# Reading a nanobody interface, mutation by mutation

A phenylalanine in a loop of the target, a bacterial NAD(P)-dependent oxidoreductase, stood out at this binding site: side chains from the framework and all three CDRs of the starting nanobody gathered around its ring. None of these binders was made or assayed, so all structures and binding effects are predictions.

Target sequence: MSKIIAQSIAFVYAPDAPQPVTEDAPLLDFAEPTYGETARAVHSLEQQITTDPAFIGVVLRYGCLYGAGTGFDAPVDFAPPVHAEAAAYAAVLALQCEQSGIYNAADDDARLSSEKAKRELGFDAGFRL

Starting nanobody: QVQLQESGGGLVQPGGSLRLSCAASGSIFGVIFIGWYRQAPGKQREPVAISKFDGSLWYAEPVKGRFTISRDNAQNKVYLQMNSLKPEDTAVYYCWLYRFLVNEGSWGQGTQVTVSS

Structure prediction before any mutation:
Amino acid sequence: MSKIIAQSIAFVYAPDAPQPVTEDAPLLDFAEPTYGETARAVHSLEQQITTDPAFIGVVLRYGCLYGAGTGFDAPVDFAPPVHAEAAAYAAVLALQCEQSGIYNAADDDARLSSEKAKRELGFDAGFRL
Amino acid sequence: QVQLQESGGGLVQPGGSLRLSCAASGSIFGVIFIGWYRQAPGKQREPVAISKFDGSLWYAEPVKGRFTISRDNAQNKVYLQMNSLKPEDTAVYYCWLYRFLVNEGSWGQGTQVTVSS
């Protein structure tokens, strides 16, 4: 079975979702006049990857990347961050998935849960090459 | 690629005020994050004030209560009102925005703010 692993983002969850936000939470309402089309684009990408029976599709909703090559040397405070090396390794771990799914992948943060990725992929936000 | 141009920097005495402006060459409608970073000499760039996808605002602790971010989506501008300025606010201030599936986003060229007697 072919596998596709795609990057998404962990920033467009509905603003009233209980924190820490899990992958079950809805995205921002698509009818929202300023950001709804962006949320629709995120959703469309994720659905194309995860619902096609021709392959196992894994979506990684990354936090704000930091580290070498990202332009950001340190984690930000305004959104859940993730180190680029830990994020890249999450993609390697996703190659072991036997079913399609969506996973938050970020540093520990009160706003966002990466517990599904830790449990199902072995995600480690502290991973460094 | 959206181009960002900052203005409004300068030299100001402690306790003074400045208003930074950022003009975008294209629409800022629907961006995920837009706001301001700063970089003091010898330090890393750090976020100062961010307008998020849902309209909520984030401020770094050192500037809370003194700085206010605002945006004008119709004119594709974002502003930073800086009050009660301190010498430690001396930095180059950068406008920054981030769109979905654009790596680190887009940066302006920066405007110098110097707070000195």

Numbering is sequential along each chain, with no antibody scheme applied. That phenylalanine was the target's Phe78. Nearby lay its Phe11 and Phe72, also in loops, a strand carrying Ile9, and a helix bearing Thr34, Tyr35, Thr38 and Val42. A script chose the binder mutations, and each mutant was compared with the template, the best design up to that point.

## I32V, W96Y and L101I

The predicted verdict on this mutant was an impaired binder. In CDR1, Ile32 had touched the target's Ile9, Phe11 and Thr38, whereas the shorter valine reached only Ile9. In CDR3, Tyr96 kept tryptophan's contacts with the target's Phe72 and Phe78, and position 101 lost a marginal contact. Reduced nonpolar coverage at 32 was a plausible cause, though it was not isolated. The template was unchanged.

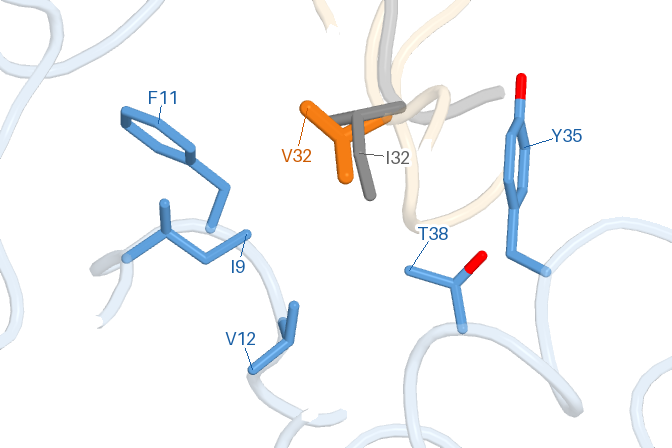
I32V, with the old side chain in gray, the new one in orange, and target residues including Ile9, Phe11 and Thr38 in blue. Throughout, dashed lines are the polar contacts of just the one model drawn; the text counts only contacts that most of the models share.

## F53V

F53V likely favored complex formation. In CDR2, phenylalanine had contacted the target's Phe11, Val12, Leu28 and Tyr35, and valine retained only the last two. Since fewer contacts gave a better prediction, the ring may have been too bulky for the space between the Phe11 loop and the helix. This mutant became the template.

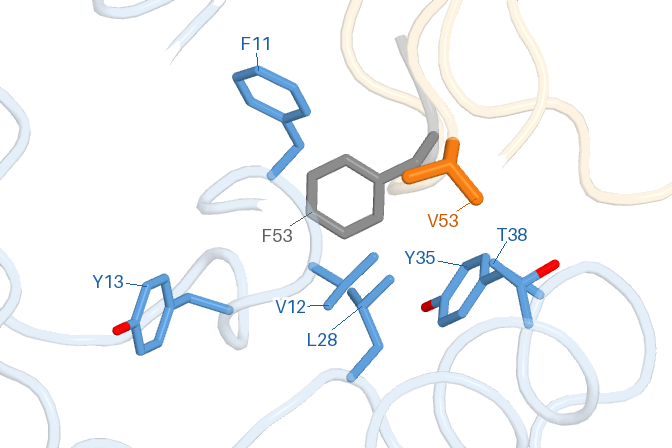
F53V among the target's Phe11, Val12, Leu28 and Tyr35.

## F29S

F29S was computed to be detrimental. The CDR1 ring had rested against the target's Thr34, but serine found no lasting partner, and the backbone hydrogen bond from the binder's Gly30 to the target's Thr38 disappeared. A large side chain may have helped seat CDR1 on the helix. Phe29 stayed.

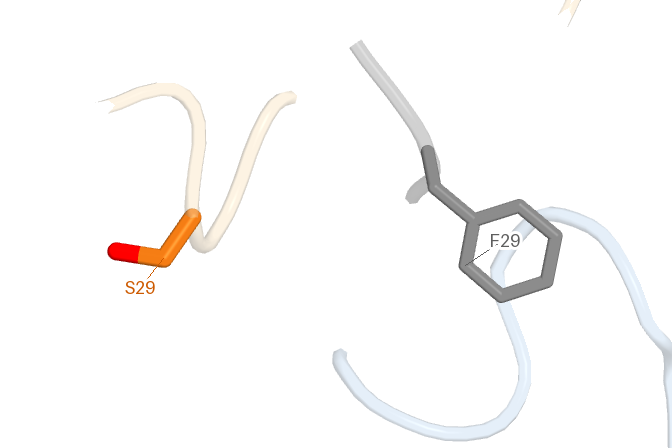
F29S, with the old binder laid onto the new pose and no target residue near enough to draw.

## I28D, V53L, F100Y and L101F

Following these mutations, predicted binding was essentially unchanged. Position 28 remained out of contact, and Leu53 added the target's Thr38. In CDR3, Tyr100 kept its nonpolar contacts and hydrogen-bonded to the backbone of the target's Gln7, while Phe101 reached the target's Ala41 and Val42. The richer interface brought no evident advantage, and the template stood.

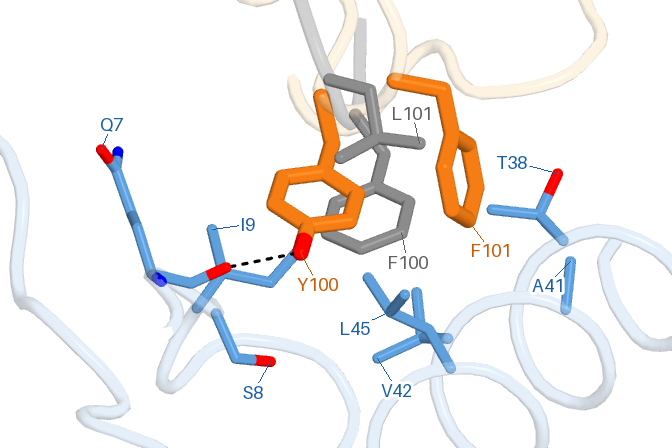
F100Y and L101F beside the target's Gln7, Ile9, Ala41 and Val42.

## D54N, L101W and N103Q

In the model, this mutant looked like an improvement. Asp54 in CDR2 had touched only the target's Pro15; asparagine added Val12 and a hydrogen bond to the Tyr13 backbone. An amide can donate hydrogen bonds and costs less to bury than a carboxylate, which may have suited this loop.

In CDR3, previously marginal position 101 now met the target's Gln7 and Ser8, and Gln103 found a new partner in the target's Leu65. The pose also shifted, so no mutation could take sole credit. All three entered the template.

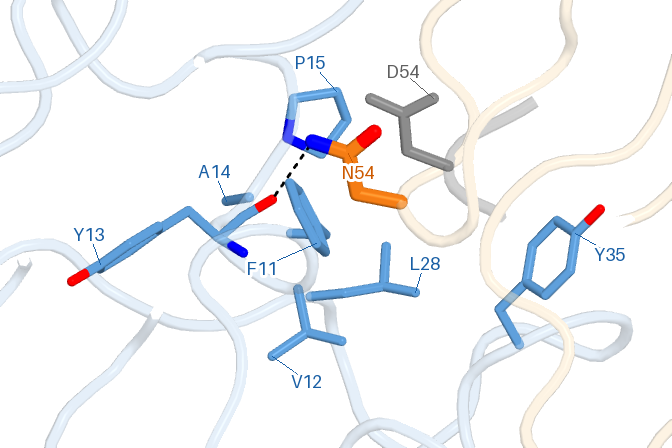
D54N near the target's Val12, Tyr13 and Pro15.

## I34R, S56P and F100Y

The computed verdict here was a severely impaired binder. Arg34, like isoleucine before it, only grazed the target's Tyr35, and Pro56 lost serine's faint contact with the target's Pro15. Tyr100 kept the target's Ile9 but traded Gln7, Phe11 and Leu65 for Thr38 and Val42. The binder's Asn54 also lost its hydrogen bond. A new charge or a backbone-restricting proline might have disturbed the loops, but the causes could not be separated. The template was kept.

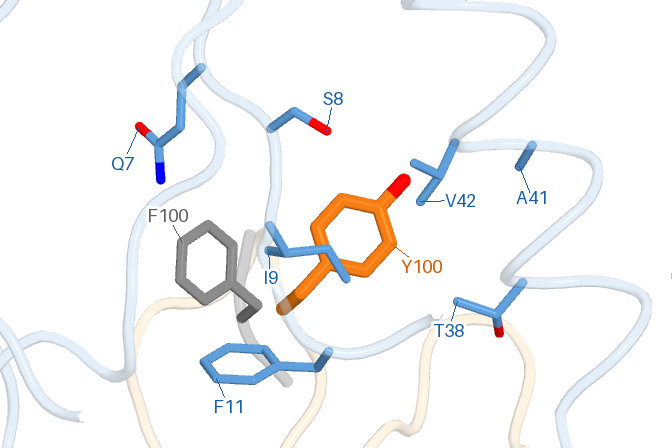
F100Y near the target's Ile9, Phe11, Thr38 and Val42.

## V53L

On its own, V53L likely disfavored complex formation. Leucine kept valine's contacts with the target's Phe11, Tyr35 and Thr38 and exchanged Val12 for Leu28. The binder's neighboring Asn54 made the same exchange. The longer side chain may have nudged CDR2 in this template, although the contacts gave no clear explanation. Valine stayed.

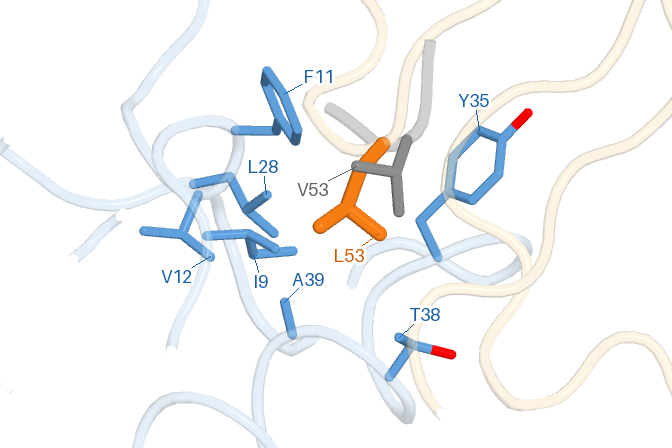
V53L among the target's Phe11, Val12, Leu28, Tyr35 and Thr38.

## W96F

W96F was predicted to be inconsequential. The smaller ring in CDR3 stayed against the target's Phe72 but no longer reached Phe78. Other binder residues covered Phe78, which perhaps made that contact dispensable. The template retained tryptophan.

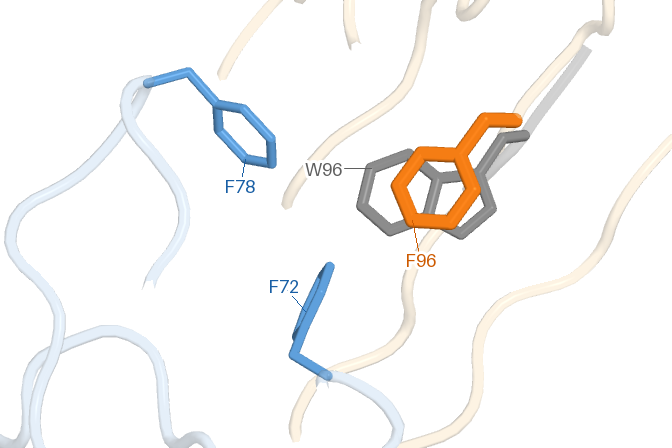
W96F beside the target's Phe72 and Phe78.

## I28S, V53L, R99K and G105Q

Following these mutations, the complex showed improved binding in the model. Gly105 in CDR3 had made no lasting contact, whereas glutamine hydrogen-bonded to the backbone of the target's Gly71 and lay against Phe72. Ser28 merely brushed the target's Thr38, and position 99 stayed out of contact. Leu53 now sat on the target's helix at Thr38 and Ala39, away from Phe11 and Val12.

Leucine had been unfavorable alone, so either its surroundings now suited it or the other mutations outweighed it. Gln105 was a plausible but unproven contributor. All four were carried into the template.

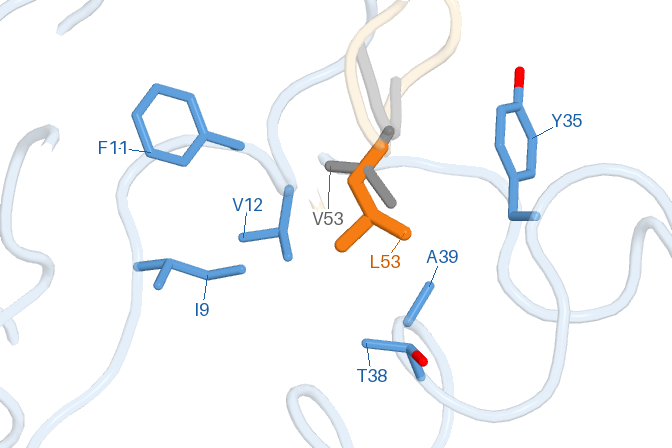
V53L near the target's Phe11, Val12, Thr38 and Ala39.

## S28L, S56T, K99D and F100Y

This mutant looked like a step backward in the prediction. Thr56 settled against the target's Pro15, and Tyr100 exchanged the target's Ser8 for a hydrogen bond to Gln7. Neither Leu28 nor the charge-reversed Asp99 held a contact. Meanwhile the binder's Phe29 left the target's Glu37, Thr38 and Ala41, a loss that may have outweighed the gains. The template stood.

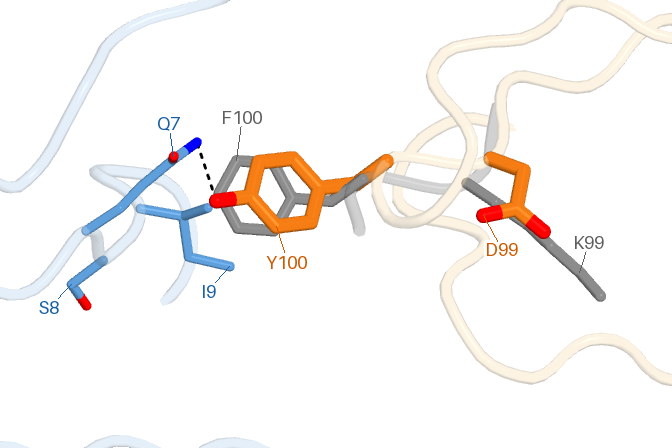
F100Y and K99D, with the target's Gln7, Ser8 and Ile9.

## L53F, F100Y and W101F

The modelled verdict was a greatly impaired binder. Phe53 added the target's Ile9, Phe11, Val12 and Tyr35 to leucine's helix contacts, and Tyr100 hydrogen-bonded to the target's Gln7 and Ser8. Phe101 lost tryptophan's contact with the target's Val42. The result agreed with the earlier suggestion of crowding at 53, though the other mutations may have contributed. None was kept.

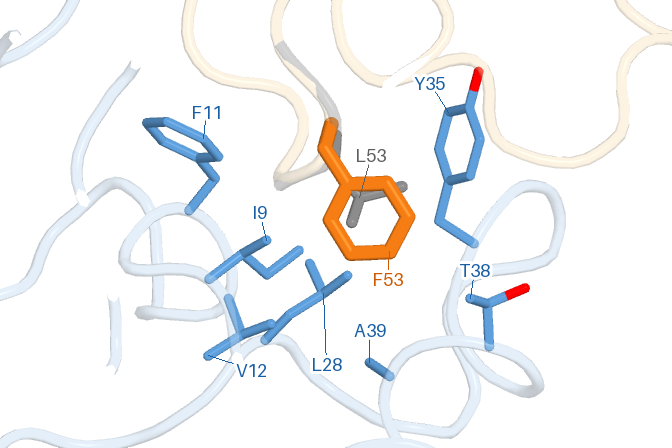
L53F among the target's Ile9, Phe11, Val12, Tyr35, Thr38 and Ala39.

## I32W, F33P, I50L and N54V

These mutations likely disfavored complex formation strongly. The mutant could not be placed reliably on the target, so its contacts were unknown. In the template, Ile32 had touched the target's Phe11, Ile50 had touched Phe78, and Phe33 had spanned both, along with Cys64 and Ala79. Proline removed that bridging ring, and valine lacked the amide with which Asn54 could hydrogen-bond. Either might have mattered, as might tryptophan's bulk. The template was unchanged.

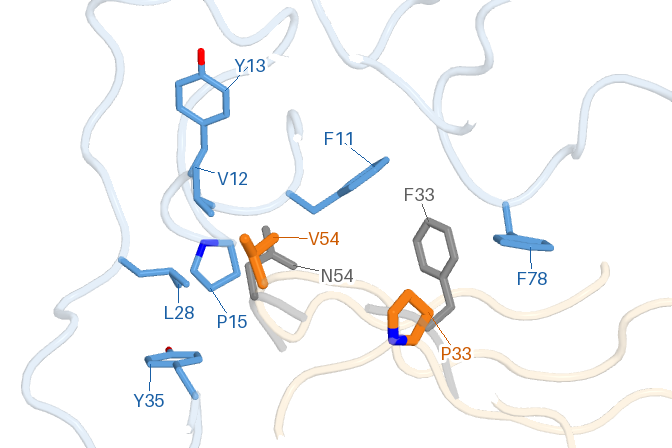
N54V and F33P, laid onto the earlier design's pose, near the target's Phe11, Tyr13 and Phe78.

## F29L, V31N, G55S and S56D

This set was computed to make little difference. Leu29 gave up the ring's helix contacts and only skimmed the target's Thr34 and Tyr35, but Asn31 turned valine's slight contact with the target's Thr38 into a hydrogen bond. In CDR2, Ser55 met the target's Pro15 as Asp56 left it. Gains may have offset losses, which included the binder's Phe33 leaving the target's Cys64 and Ala79. The template stayed.

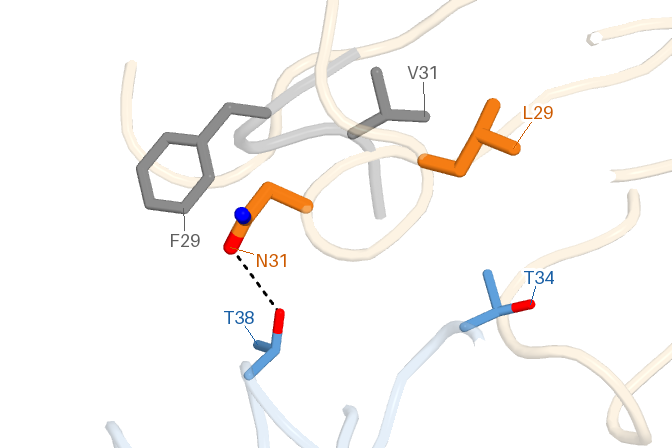
F29L and V31N, with the old binder laid onto the new pose, near the target's Thr34 and Thr38.

## V31L, F33K, I50L and G55S

Following these mutations, predicted binding was badly impaired, and no trustworthy pose emerged. Positions 31 and 55 had been peripheral, but lysine at 33 replaced a ring between the target's Phe11 and Phe78, where a charge would probably be costly to bury. Both mutants that altered Phe33 also carried I50L, however, so the blame could not be assigned. The template was retained.

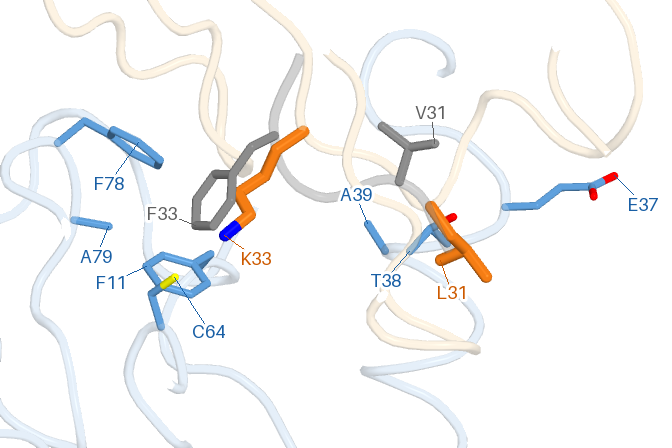
F33K and V31L, laid onto the earlier design's pose, near the target's Phe11, Thr38, Cys64 and Phe78.

## F100W

By prediction, F100W looked like a wash. Tryptophan preserved phenylalanine's contacts with the target's Ser8 and Ile9 and added Gln7. This strand apparently had room for a larger ring without rewarding it. Phe100 stayed.

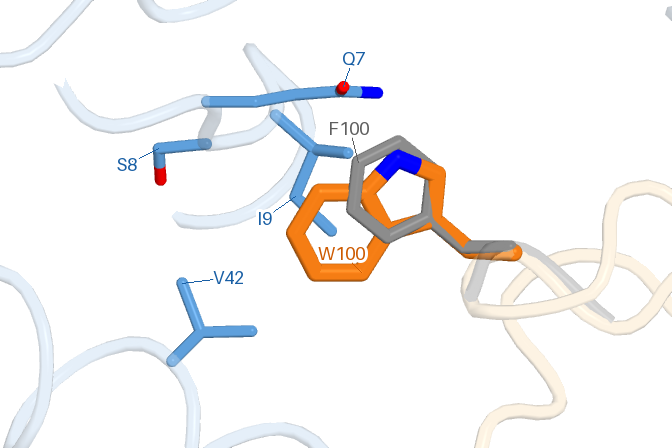
F100W against the target's Gln7, Ser8 and Ile9.

## S28T, N54E and G55L

The predicted verdict was a much poorer binder. Glu54 kept the target's Phe11 but lost Leu28 and the hydrogen bond to the Tyr13 backbone. Leu55 spread over the target's Pro15, Leu28, Glu32 and Tyr35, where glycine had hardly made contact, and Thr28 lost serine's faint touch. The result fitted a preference for a neutral amide at 54, although replacing a flexible glycine could also have strained CDR2. The template stood.

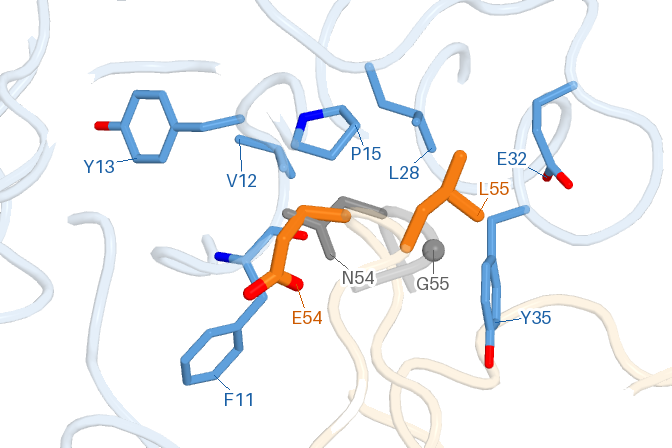
N54E and G55L near the target's Phe11, Tyr13, Pro15, Leu28 and Tyr35.

## W58R

W58R likely disfavored complex formation by a wide margin. The CDR2 tryptophan had lain against the target's Asp77 and Phe78. Arginine still touched Phe78 and formed a salt bridge with Asp77, but it came close to the target's positively charged Arg111. The binder's Pro47 also lost Phe78. Evidently the ion pair did not repay the loss of the broad ring and the probable repulsion. Trp58 stayed.

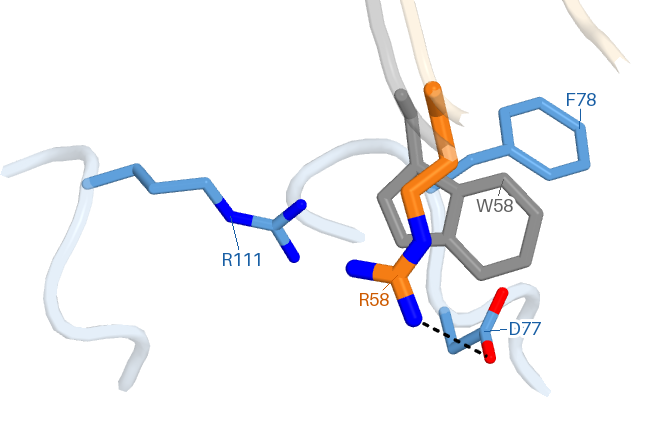
W58R beside the target's Asp77, Phe78 and Arg111.

## K52M

K52M was computed to have little effect. Lysine in CDR2 had hydrogen-bonded to the backbone of the target's Phe78 while sitting near Arg111. Methionine removed both the bond and the like-charge pairing and made a nonpolar contact with Phe78. These effects may have cancelled, and the template kept lysine.

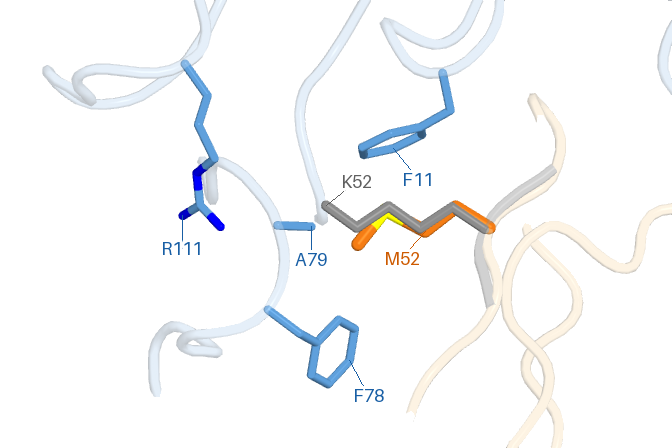
K52M near the target's Phe78 and Arg111.

## The resulting design

The best design was the template established by I28S, V53L, R99K and G105Q. Relative to the start, it carried I28S, F53L, D54N, R99K, L101W, N103Q and G105Q. It was predicted to bind far better, and its interface was modelled with confidence.

Final nanobody: QVQLQESGGGLVQPGGSLRLSCAASGSSFGVIFIGWYRQAPGKQREPVAISKLNGSLWYAEPVKGRFTISRDNAQNKVYLQMNSLKPEDTAVYYCWLYKFWVQEQSWGQGTQVTVSS

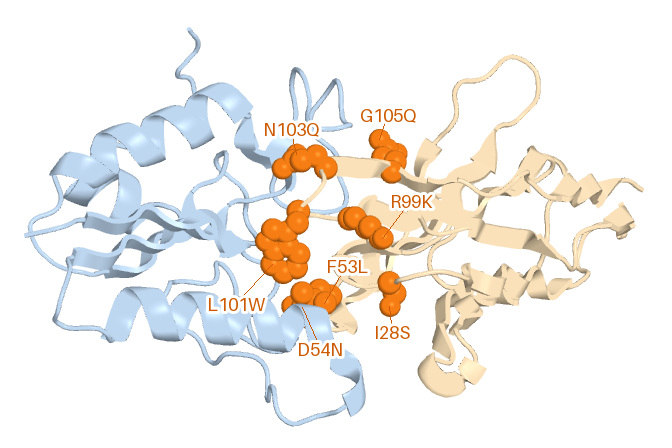
The whole final complex, with the target in pale blue, the binder in pale orange and the side chains that differ from the start as orange spheres.

## What this target wants from a binder

The predictions favored nonpolar cover for the target's exposed rings. The binder's Phe33 bridged Phe11 and Phe78, supported by Ile32 on the former and Ile50 and Trp58 on the latter. The evidence was clearest for Trp58, since the others changed only in groups. Against the target's Phe72, binder position 96 accepted tryptophan or phenylalanine.

Along the target's helix, the predictions preferred phenylalanine to serine at binder position 29, and an aliphatic residue at 53, with the choice of valine or leucine depending on context. On the Ile9 strand, binder position 100 took phenylalanine or tryptophan, while tyrosine never appeared in an improved mutant. Trp101, resting on the target's Val42, arrived in a favorable group. So did the binder's Asn54 and Gln105, neutral amides that reached the target's backbone at Tyr13 and Gly71.

The predictions argued against a ring at binder position 53 and arginine at 58 and, less directly, against an acid at 54 or proline or lysine at 33. Extra contacts, even hydrogen bonds and salt bridges, did not by themselves improve predicted binding.